# Side-chain replacements in an antibody Fv against an Asgard winged helix protein

Target, an ArnR1-like winged helix-turn-helix domain-containing protein from the Asgard group (possibly just one domain): MLEKEKVIIDVLDIFVSARRGLAFSDIMFQLNDIYQSRGAMMEKSLLEDIMNDLTMQGHLNKFKVGTVDTWKITEEGEDYFYSM

Starting Fv: VH: DVQLQESGPSLVKPSQTLSLTCSVTGDSITDGQWSWIRKFPGNRLEYMGYVQDDESTGYNPSLKSRISITRDTSKNQYYLDLNSVTTEDTATYYCANRKFRYWGQGTLVTVSA VL: DIVLTQSPATLSVTPGNSVSLSCRASQSVLLLLHWYQQKSHESPRLLIKYAKKLLSGIPSRFSGSGSGTDFTLSINSVETEDFGMYFCQQSYSRPWTFGGGTKLEIK

The predicted pose of the binder on its target:
Amino acid sequence: MLEKEKVIIDVLDIFVSARRGLAFSDIMFQLNDIYQSRGAMMEKSLLEDIMNDLTMQGHLNKFKVGTVDTWKITEEGEDYFYSM
Amino acid sequence: DVQLQESGPSLVKPSQTLSLTCSVTGDSITDGQWSWIRKFPGNRLEYMGYVQDDESTGYNPSLKSRISITRDTSKNQYYLDLNSVTTEDTATYYCANRKFRYWGQGTLVTVSA
Amino acid sequence: DIVLTQSPATLSVTPGNSVSLSCRASQSVLLLLHWYQQKSHESPRLLIKYAKKLLSGIPSRFSGSGSGTDFTLSINSVETEDFGMYFCQQSYSRPWTFGGGTKLEIK
């Protein structure tokens, strides 16, 4: 079972490490890779909730590349990650 | 050095619109979120809302039908309009930036007949 | 709305002694809890972000702890300049909300 707080940390880690914009499918793919090795399954609805929360909080910026929703970590998001 | 300064009337009559200006120096308001917060008698703080770089806004639901926050980037100012005020809107009004790192000095607005 | 309950409402202390101020959230806000000081006739001043991160320029006698629903602001060896109001604020979900404040006053 995936705890929301632990998933938040992994999401922020992915964005901090990437240093670029990522689409939802990129994050979902990386999280599935991590959690498959631990015998868990990443739920799309949980990731959607986390991405929306982080965007509303100002920890991610959401924008479009073409027609694709894309997110990138903000300075505030980095501060949050390193506070955890 | 970023400074925010509130200006506007100190007395507003019930049912009128309370209109305030926040003048920003030392930074451009074209980026980020620019907020209004108020402090009631008795020290209760209330976040009112913000305007940001695409002119989008987010308002406290308790004020949604009465509040408007706008900006004028050519003057480096943003504004609060609060419609249909009552004596319960008497408060000190602050402007502040997105991170609440920089606050104006506050302006007391009294709503009284 | 997330309700933040601060206790005590008033705290009287002799300078040199240490104090702890409590903030309890009505639901988990994770680490998205921030502390402000407001002295008489001044604007609020941000002290601590994300429960524990002390801002640059804030004296090290201030510290924060907690996560989820229970948070504490600690002041080690209170100085006379520390008297005033202290507020917690959450940024977990909109609308952002503030606690009712704790007044720190001289005993």
């Amino acid at each position: 079972m995936l705890e929301k707080e632990k998933v938040i940390i992994d999401v922020l880690d992915i964005f901090v490490s990437a240093r670029r914009g990522l689409a939802f499918s990129d994050i979902m793919f990386q999280l599935n890779d991590i959690y498959q090795s631990r015998g868990a399954m990443m739920e799309k609805s949980l990731l959607e909730d986390i991405m929306n929360d982080l965007t509303m909080q100002g920890h991610l910026n959401k924008f479009k590349v073409g027609t694709v929703d894309t997110w990138k970590i903000t300075e505030e998001g980095e501060d949050y990650f390193y506070s955890m | 050095d970023v400074q925010l300064q509130e200006s506007g009337p100190s007395l507003v009559k019930p049912s009128q619109t309370l209109s305030l200006t926040c003048s920003v120096t030392g930074d451009s308001i074209t980026d980020g979120q620019w907020s209004w917060i108020r402090k009631f008698p008795g020290n209760r703080l209330e976040y009112m809302g913000y305007v940001q770089d695409d002119e989008s806004t987010g308002y406290n639901p308790s004020l949604k039908s009465r509040i408007s926050i706008t900006r004028d980037t050519s003057k480096n100012q943003y504004y609060l309009d609060l419609n249909s005020v009552t004596t319960e809107d008497t408060a000190t009004y602050y402007c502040a930036n997105r991170k609440f790192r920089y606050w104006g000095q506050g302006t007391l607005v009294t709503v009284s007949a | 709305d997330i309700v933040l309950t601060q206790s005590p409402a008033t705290l009287s202390v002799t300078p040199g002694n240490s104090v702890s101020l409590s903030c309890r959230a009505s639901q988990s806000v994770l680490l998205l809890l921030h502390w402000y000081q407001q002295k008489s006739h001044e604007s609020p001043r941000l002290l601590i972000k994300y429960a524990k991160k002390l801002l640059s320029g804030i004296p090290s006698r201030f510290s924060g702890s907690g996560s989820g629903t229970d948070f504490t602001l600690s002041i080690n060896s209170v100085e006379t300049e520390d008297f005033g109001m202290y507020f917690c604020q959450q940024s977990y979900s909109r609308p952002w909300t503030f606690g009712g404040g704790t007044k720190l006053e001289i005993k």

The site took in helical stretches around Glu5, Met56–Gln57 and Glu76–Ser83, plus loop residues Gly58, His59 and Met84. Below, H: and L: mark the antibody's heavy and light chains, and unprefixed residues belong to the target. Numbering runs sequentially along each chain.

Nothing was assayed: all structures and effects on binding were predicted by a model. Each step was built on and compared with the best design so far, called the reference.

## Step 1: H:K99N + L:L31E

If I had to sum up the prediction for this pair, it'd be "far worse". H:Lys99 in CDR-H3 had formed a salt bridge with Glu75 and rested against Glu76, while L:Leu31 in CDR-L1 lay against Met84. The variant had no reliable pose, so its contacts could not be read. Removing a positive charge and adding a negative one may have suited this acidic surface poorly. The start remained the reference.

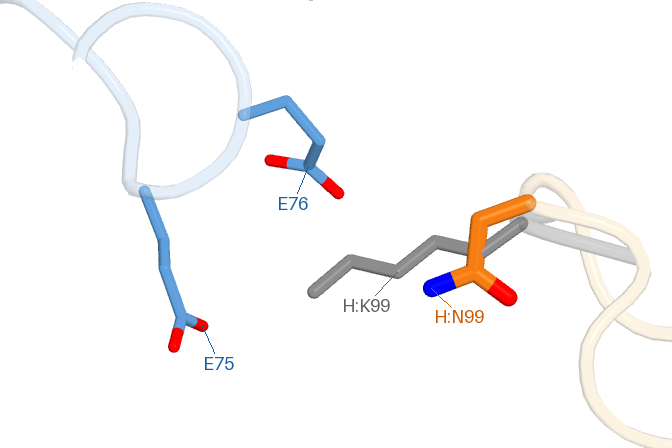
H:K99N near Glu75 and Glu76, with the variant overlaid on the earlier pose (old side chain gray, new orange, target residues blue). Here and below, any dashes link polar atoms that lie close in one sampled model; only those that persist from model to model count as bonds in the text.

## Step 2: L:R94F

Predicted effect on affinity of L:R94F: beneficial. This CDR-L3 position packed against Met56 before and after, but an uncharged aromatic ring is plausibly a better partner for methionine than arginine is. H:Gln33 also gained a hydrogen bond to the Met56 backbone, and L:Leu31 reached Ser83. The replacement was carried forward.

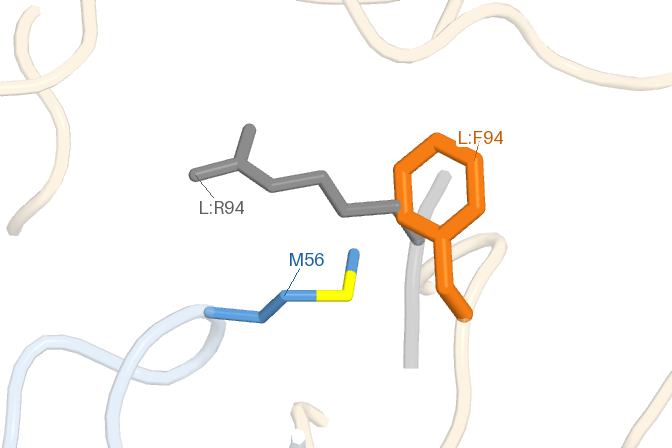
L:R94F beside Met56.

## Step 3: H:D53N + H:R98Q

H:D53N + H:R98Q strengthened predicted binding. In CDR-H2, H:Asp53 had lacked a stable contact, whereas asparagine, which can donate hydrogen bonds, made one to Asn61. In CDR-H3, H:Arg98 had been only grazing Gly58 and Glu76, and glutamine found no lasting partner. Both replacements were kept, their contributions unseparated, although H:Lys99 lost a salt bridge to Glu76 and L:Leu32 lost touch with Gln57.

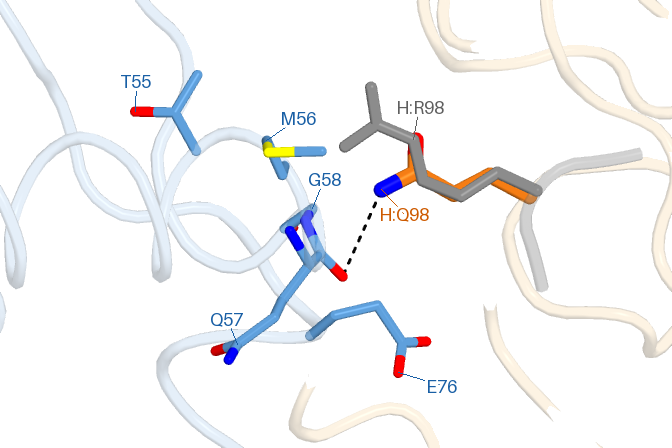
H:R98Q with the Thr55–Gly58 stretch and Glu76.

## Step 4: L:L31W + L:K49H + L:F94L

The computed verdict on this trio was strongly detrimental. Framework residue L:Lys49 gave up a salt bridge with Glu76, and histidine merely leaned on Asp79. L:Trp31 still contacted Met84, adding bulk but no new partner. L:Leu94 stayed on Met56, though L:Trp96 lost its hold there. Any of the three could have been responsible, and none was kept.

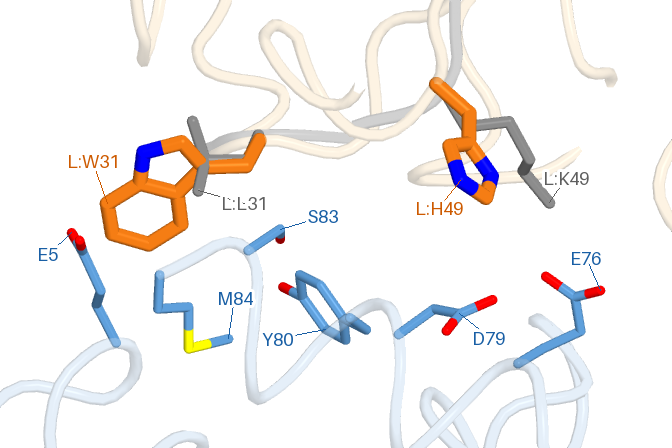
L:L31W and L:K49H amid Glu5, Glu76, Asp79, Tyr80, Ser83 and Met84.

## Step 5: H:K99S

In a word, the prediction for H:K99S was "better". By then the lysine only packed against Glu76, which serine did too. New hydrogen bonds appeared elsewhere: H:Gln33 to the Thr55 backbone, H:Asn53 to the Lys62 backbone, and H:Gln98 to Glu76. My inference is that the shorter side chain let the heavy-chain loops settle more favorably. This became the reference.

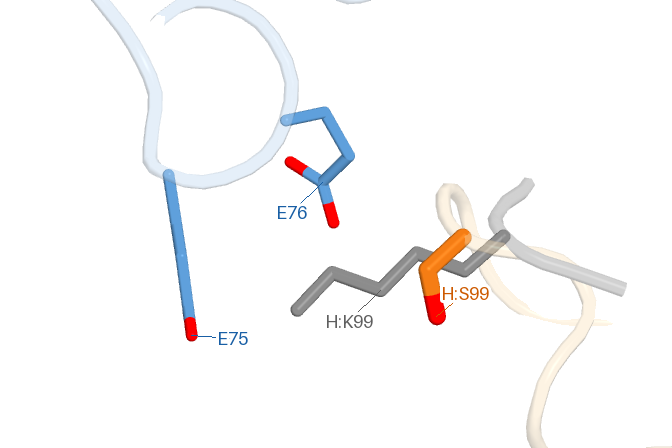
H:K99S next to Glu75 and Glu76.

## Step 6: L:K53M

Expected effect on affinity of L:K53M: detrimental. This CDR-L2 lysine had formed a salt bridge with Asp79. Methionine, similar in length but uncharged, could only rest against Asp79 and Ser83. L:Lys49 picked up a bridge to Asp79, apparently without making up the loss in this background. The lysine stayed.

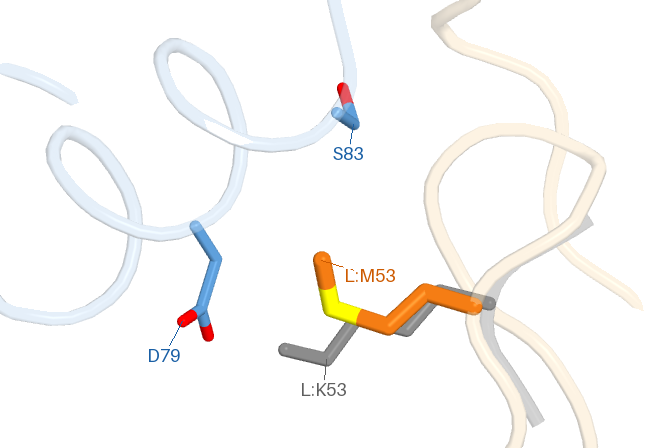
L:K53M alongside Asp79 and Ser83.

## Step 7: L:L32I + L:Y92L + L:W96F

Together these replacements weakened modelled binding. In CDR-L1, L:Leu32 had touched both His59 and Tyr80, but isoleucine kept only Tyr80. In CDR-L3, phenylalanine at L:96 retained Met56 and lost the tryptophan's contact with Gln57, while L:Leu92 preserved the backbone hydrogen bond to Gln57. Thinner packing was a plausible cause, and the reference stood.

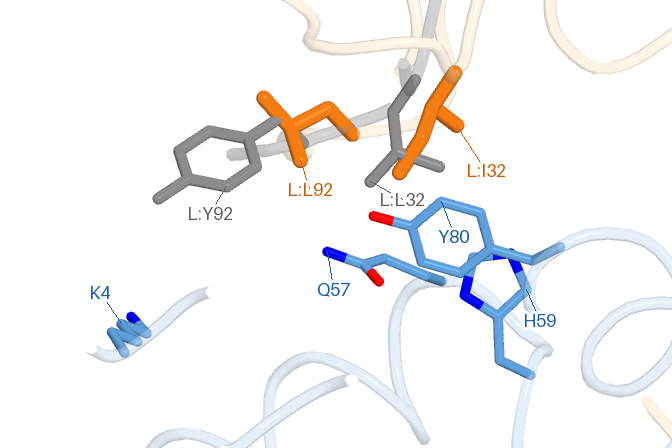
L:L32I and L:Y92L with Lys4, Gln57, His59 and Tyr80.

## Step 8: H:Y50F + H:S99K + L:W96V

The model's verdict on this variant was heavily unfavorable. H:Phe50 in CDR-H2 packed against Met56, which tyrosine had only brushed, but the small L:Val96 lost both Met56 and Gln57. The restored H:Lys99 bridged to Glu75, and the hydrogen bonds gained in step 5 disappeared.

L:Lys49 also bridged to Glu76 and Asp79, and L:Tyr50 gained a hydrogen bond to Glu76. Extra charge pairs apparently could not offset the losses, and the variant was dropped.

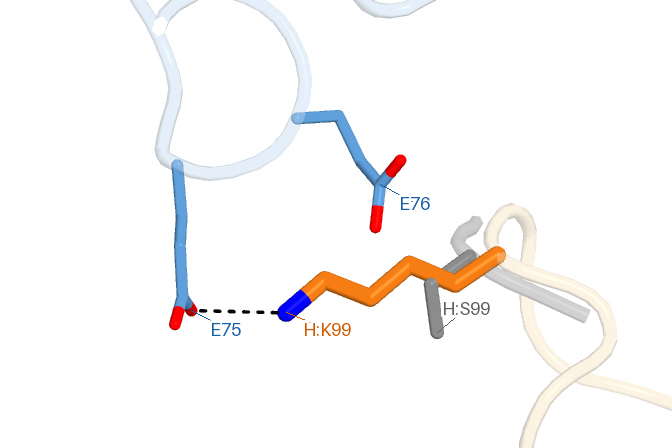
H:S99K near Glu75 and Glu76.

## Step 9: L:Y92N

My one-word summary of the prediction for L:Y92N would be "neutral". Tyrosine and asparagine both hydrogen-bonded to Gln57 through their own backbone, which probably explains why the ring was dispensable. The reference kept its tyrosine.

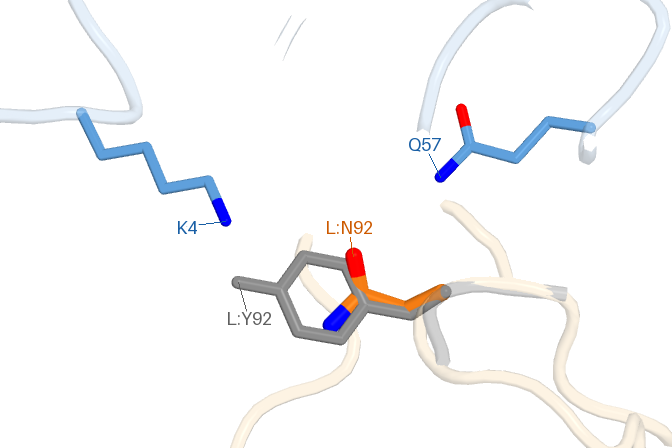
L:Y92N with Lys4 and Gln57.

## Step 10: L:Y50N

Computed effect on affinity of L:Y50N: severely detrimental. This CDR-L2 tyrosine had packed against His59, Asp79, Tyr80 and Ser83, and hydrogen-bonded to His59 and the Glu76 backbone. Asparagine touched and hydrogen-bonded to Ser83 alone, presumably being too short to span the patch. H:Gln98 also lost its bond to Glu76, though L:Leu32 regained Gln57. The replacement was discarded.

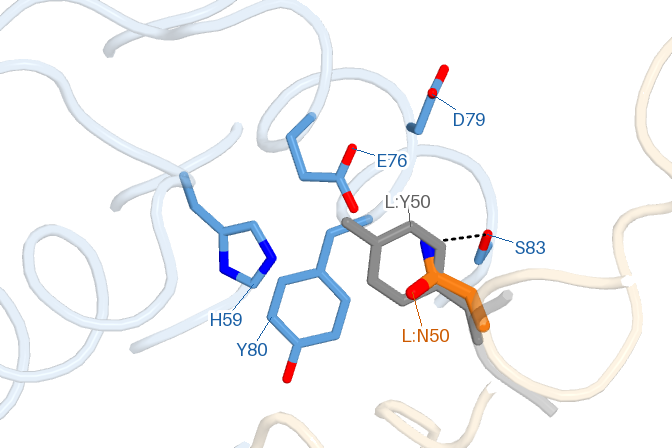
L:Y50N among His59, Glu76, Asp79, Tyr80 and Ser83.

## Step 11: H:Y50I + L:L30I + L:L31V

This combination was predicted to strengthen binding. H:Ile50 packed against Met56, where tyrosine had made only glancing contact. In CDR-L1, L:Ile30 added Met84 to its contact with Glu5, and L:Val31 added Tyr80 to Ser83 and Met84. Compact, beta-branched side chains seemed to fit these largely nonpolar surfaces well, though none was tried alone. All three entered the reference.

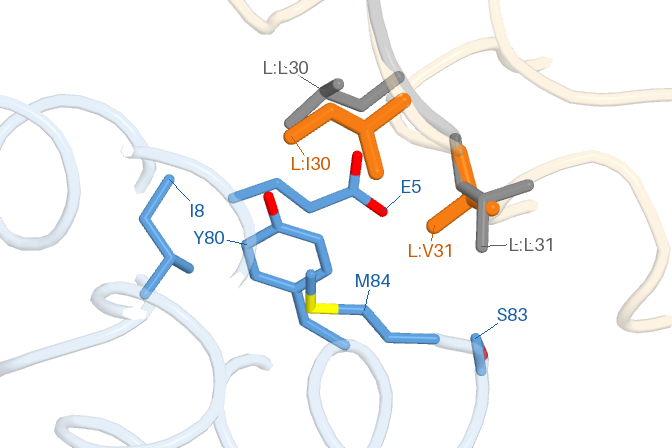
L:L30I and L:L31V with Glu5, Ile8, Tyr80, Ser83 and Met84.

## Step 12: L:I30M + L:S91A

The computed verdict on this pair was inconsequential. The longer L:Met30 reached Ile8 and Ile9 as well as Glu5 and Met84, and alanine at L:91 in CDR-L3 kept serine's backbone bond to Gln57. L:Ser28 gained a hydrogen bond to Glu5, L:Leu32 touched Gln57 and L:Tyr92 touched Ile8, but H:Asn53 lost Lys62. The broader contact brought no clear benefit, so neither replacement was adopted.

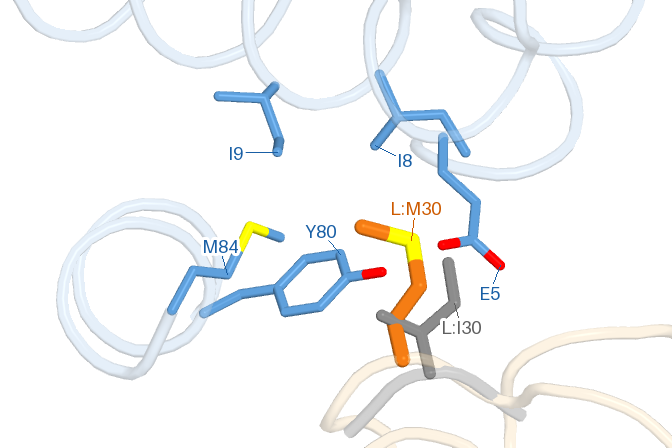
L:I30M with Glu5, Ile8, Ile9, Tyr80 and Met84.

## Step 13: H:I50Y + L:K53M + L:Y92N

Put in a word, the prediction for these three was "worse". H:Tyr50 again hardly met Met56, and L:Met53 touched Asp79 without the salt bridge. L:Asn92 kept the backbone bond to Gln57, while H:Gln98 lost packing on Gly58 and L:Leu32 on His59. Since L:Y92N alone had been neutral, the other two were likelier causes. The reference was unchanged.

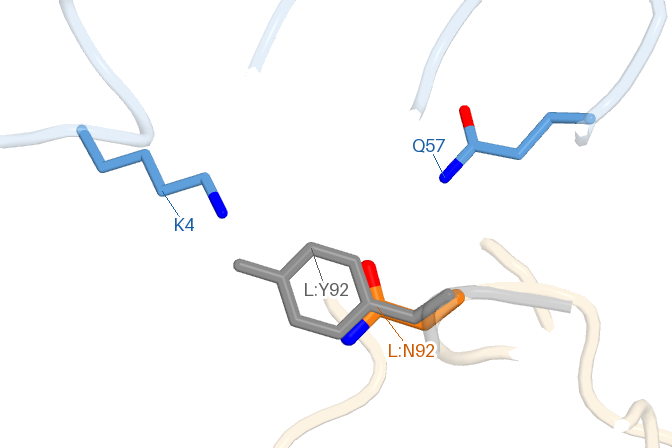
L:Y92N beside Lys4 and Gln57.

## Step 14: L:Y50K + L:Y92T

Modelled effect on affinity of this pair: detrimental. L:Lys50 kept tyrosine's hydrogen bonds and its packing on His59, and added salt bridges to Glu76 and Asp79, but no longer lay against Asp79, Tyr80 or Ser83. L:Thr92 lost the backbone bond to Gln57, only skimming that residue and Asp53.

H:Gln52 gained a hydrogen bond to Asn52 and H:Asp54 a bridge to Lys62, while packing on Gly58 and Ser83 slipped elsewhere. Charge may have been a poor substitute for the ring, though L:Thr92 could share the blame. Neither was kept.

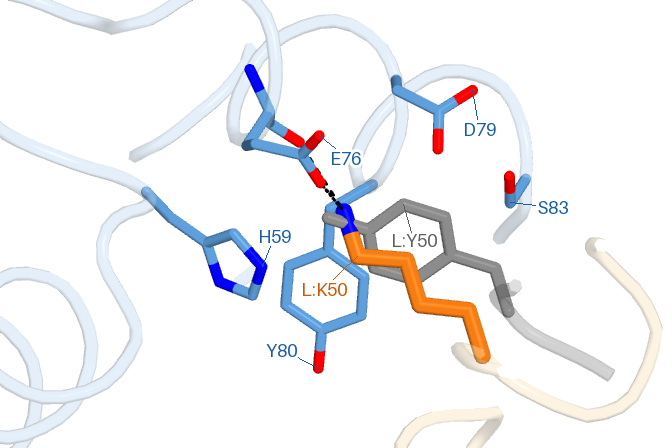
L:Y50K among His59, Glu76, Asp79, Tyr80 and Ser83.

## Step 15: L:K53M + L:W96F

This pair left predicted binding about the same. L:Met53 touched Asp79 without a salt bridge, L:Phe96 made only faint contact with Met56 and Gln57, and L:Ser91 lost its backbone bond to Gln57. The contacts did not explain why these losses were tolerated, particularly after step 6. The reference stayed.

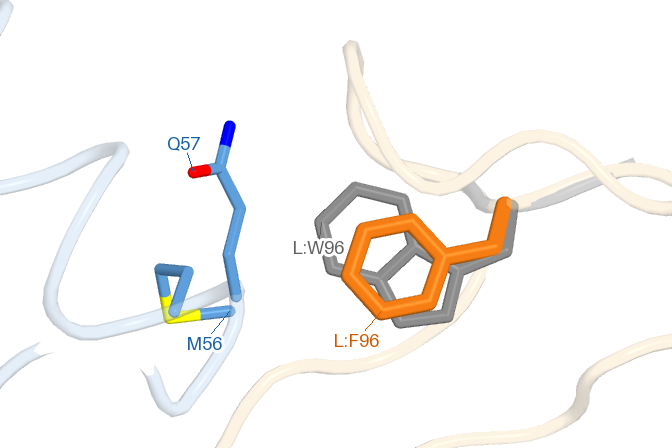
L:W96F next to Met56 and Gln57.

## What the target wants from a binder

The best design came from step 11 and carried H:Y50I + H:D53N + H:R98Q + H:K99S + L:L30I + L:L31V + L:R94F. It had a confidently modelled interface and far better predicted binding than the start.

Final Fv: VH: DVQLQESGPSLVKPSQTLSLTCSVTGDSITDGQWSWIRKFPGNRLEYMGIVQNDESTGYNPSLKSRISITRDTSKNQYYLDLNSVTTEDTATYYCANQSFRYWGQGTLVTVSA VL: DIVLTQSPATLSVTPGNSVSLSCRASQSVIVLLHWYQQKSHESPRLLIKYAKKLLSGIPSRFSGSGSGTDFTLSINSVETEDFGMYFCQQSYSFPWTFGGGTKLEIK

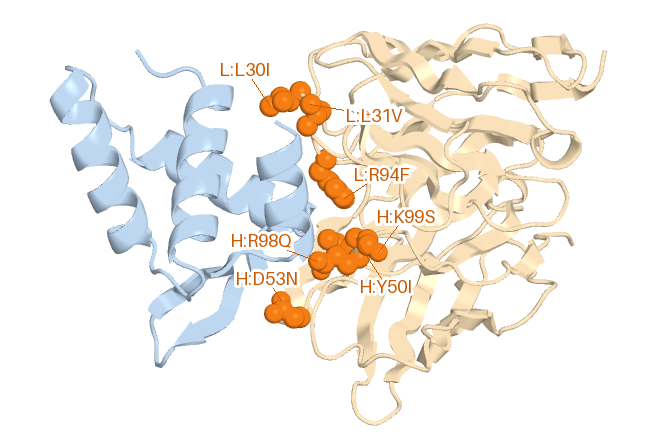
The final complex, with the target pale blue, the binder pale orange and side chains differing from the start as orange spheres.

The predictions favor tyrosine at L:50, spanning His59 and the Glu76–Ser83 helix, with L:Leu32 against His59 and Tyr80. Around Met56 they favor hydrophobic side chains: phenylalanine at L:94, an aromatic at L:96 and, on less direct evidence, isoleucine at H:50. Near Met84, modest aliphatic residues at L:30 and L:31 fit well.

On the heavy chain, they favor serine over lysine at H:99, with neutral amides at H:33, H:53 and H:98 bonding to the backbones of Thr55, Lys62 and Gly58. Lysine at L:53 is the safer partner for Asp79, though its value depended on context. L:91 and L:92 hold Gln57 through their backbones and allow some side-chain variety.

The main thing to avoid is shrinking L:Tyr50 to a short polar residue. Valine at L:96 and glutamate or tryptophan at L:31 are also suspect, although each appeared only in combination. Despite the acidic surface, extra salt bridges did not rescue predicted binding in variants that gave up packing.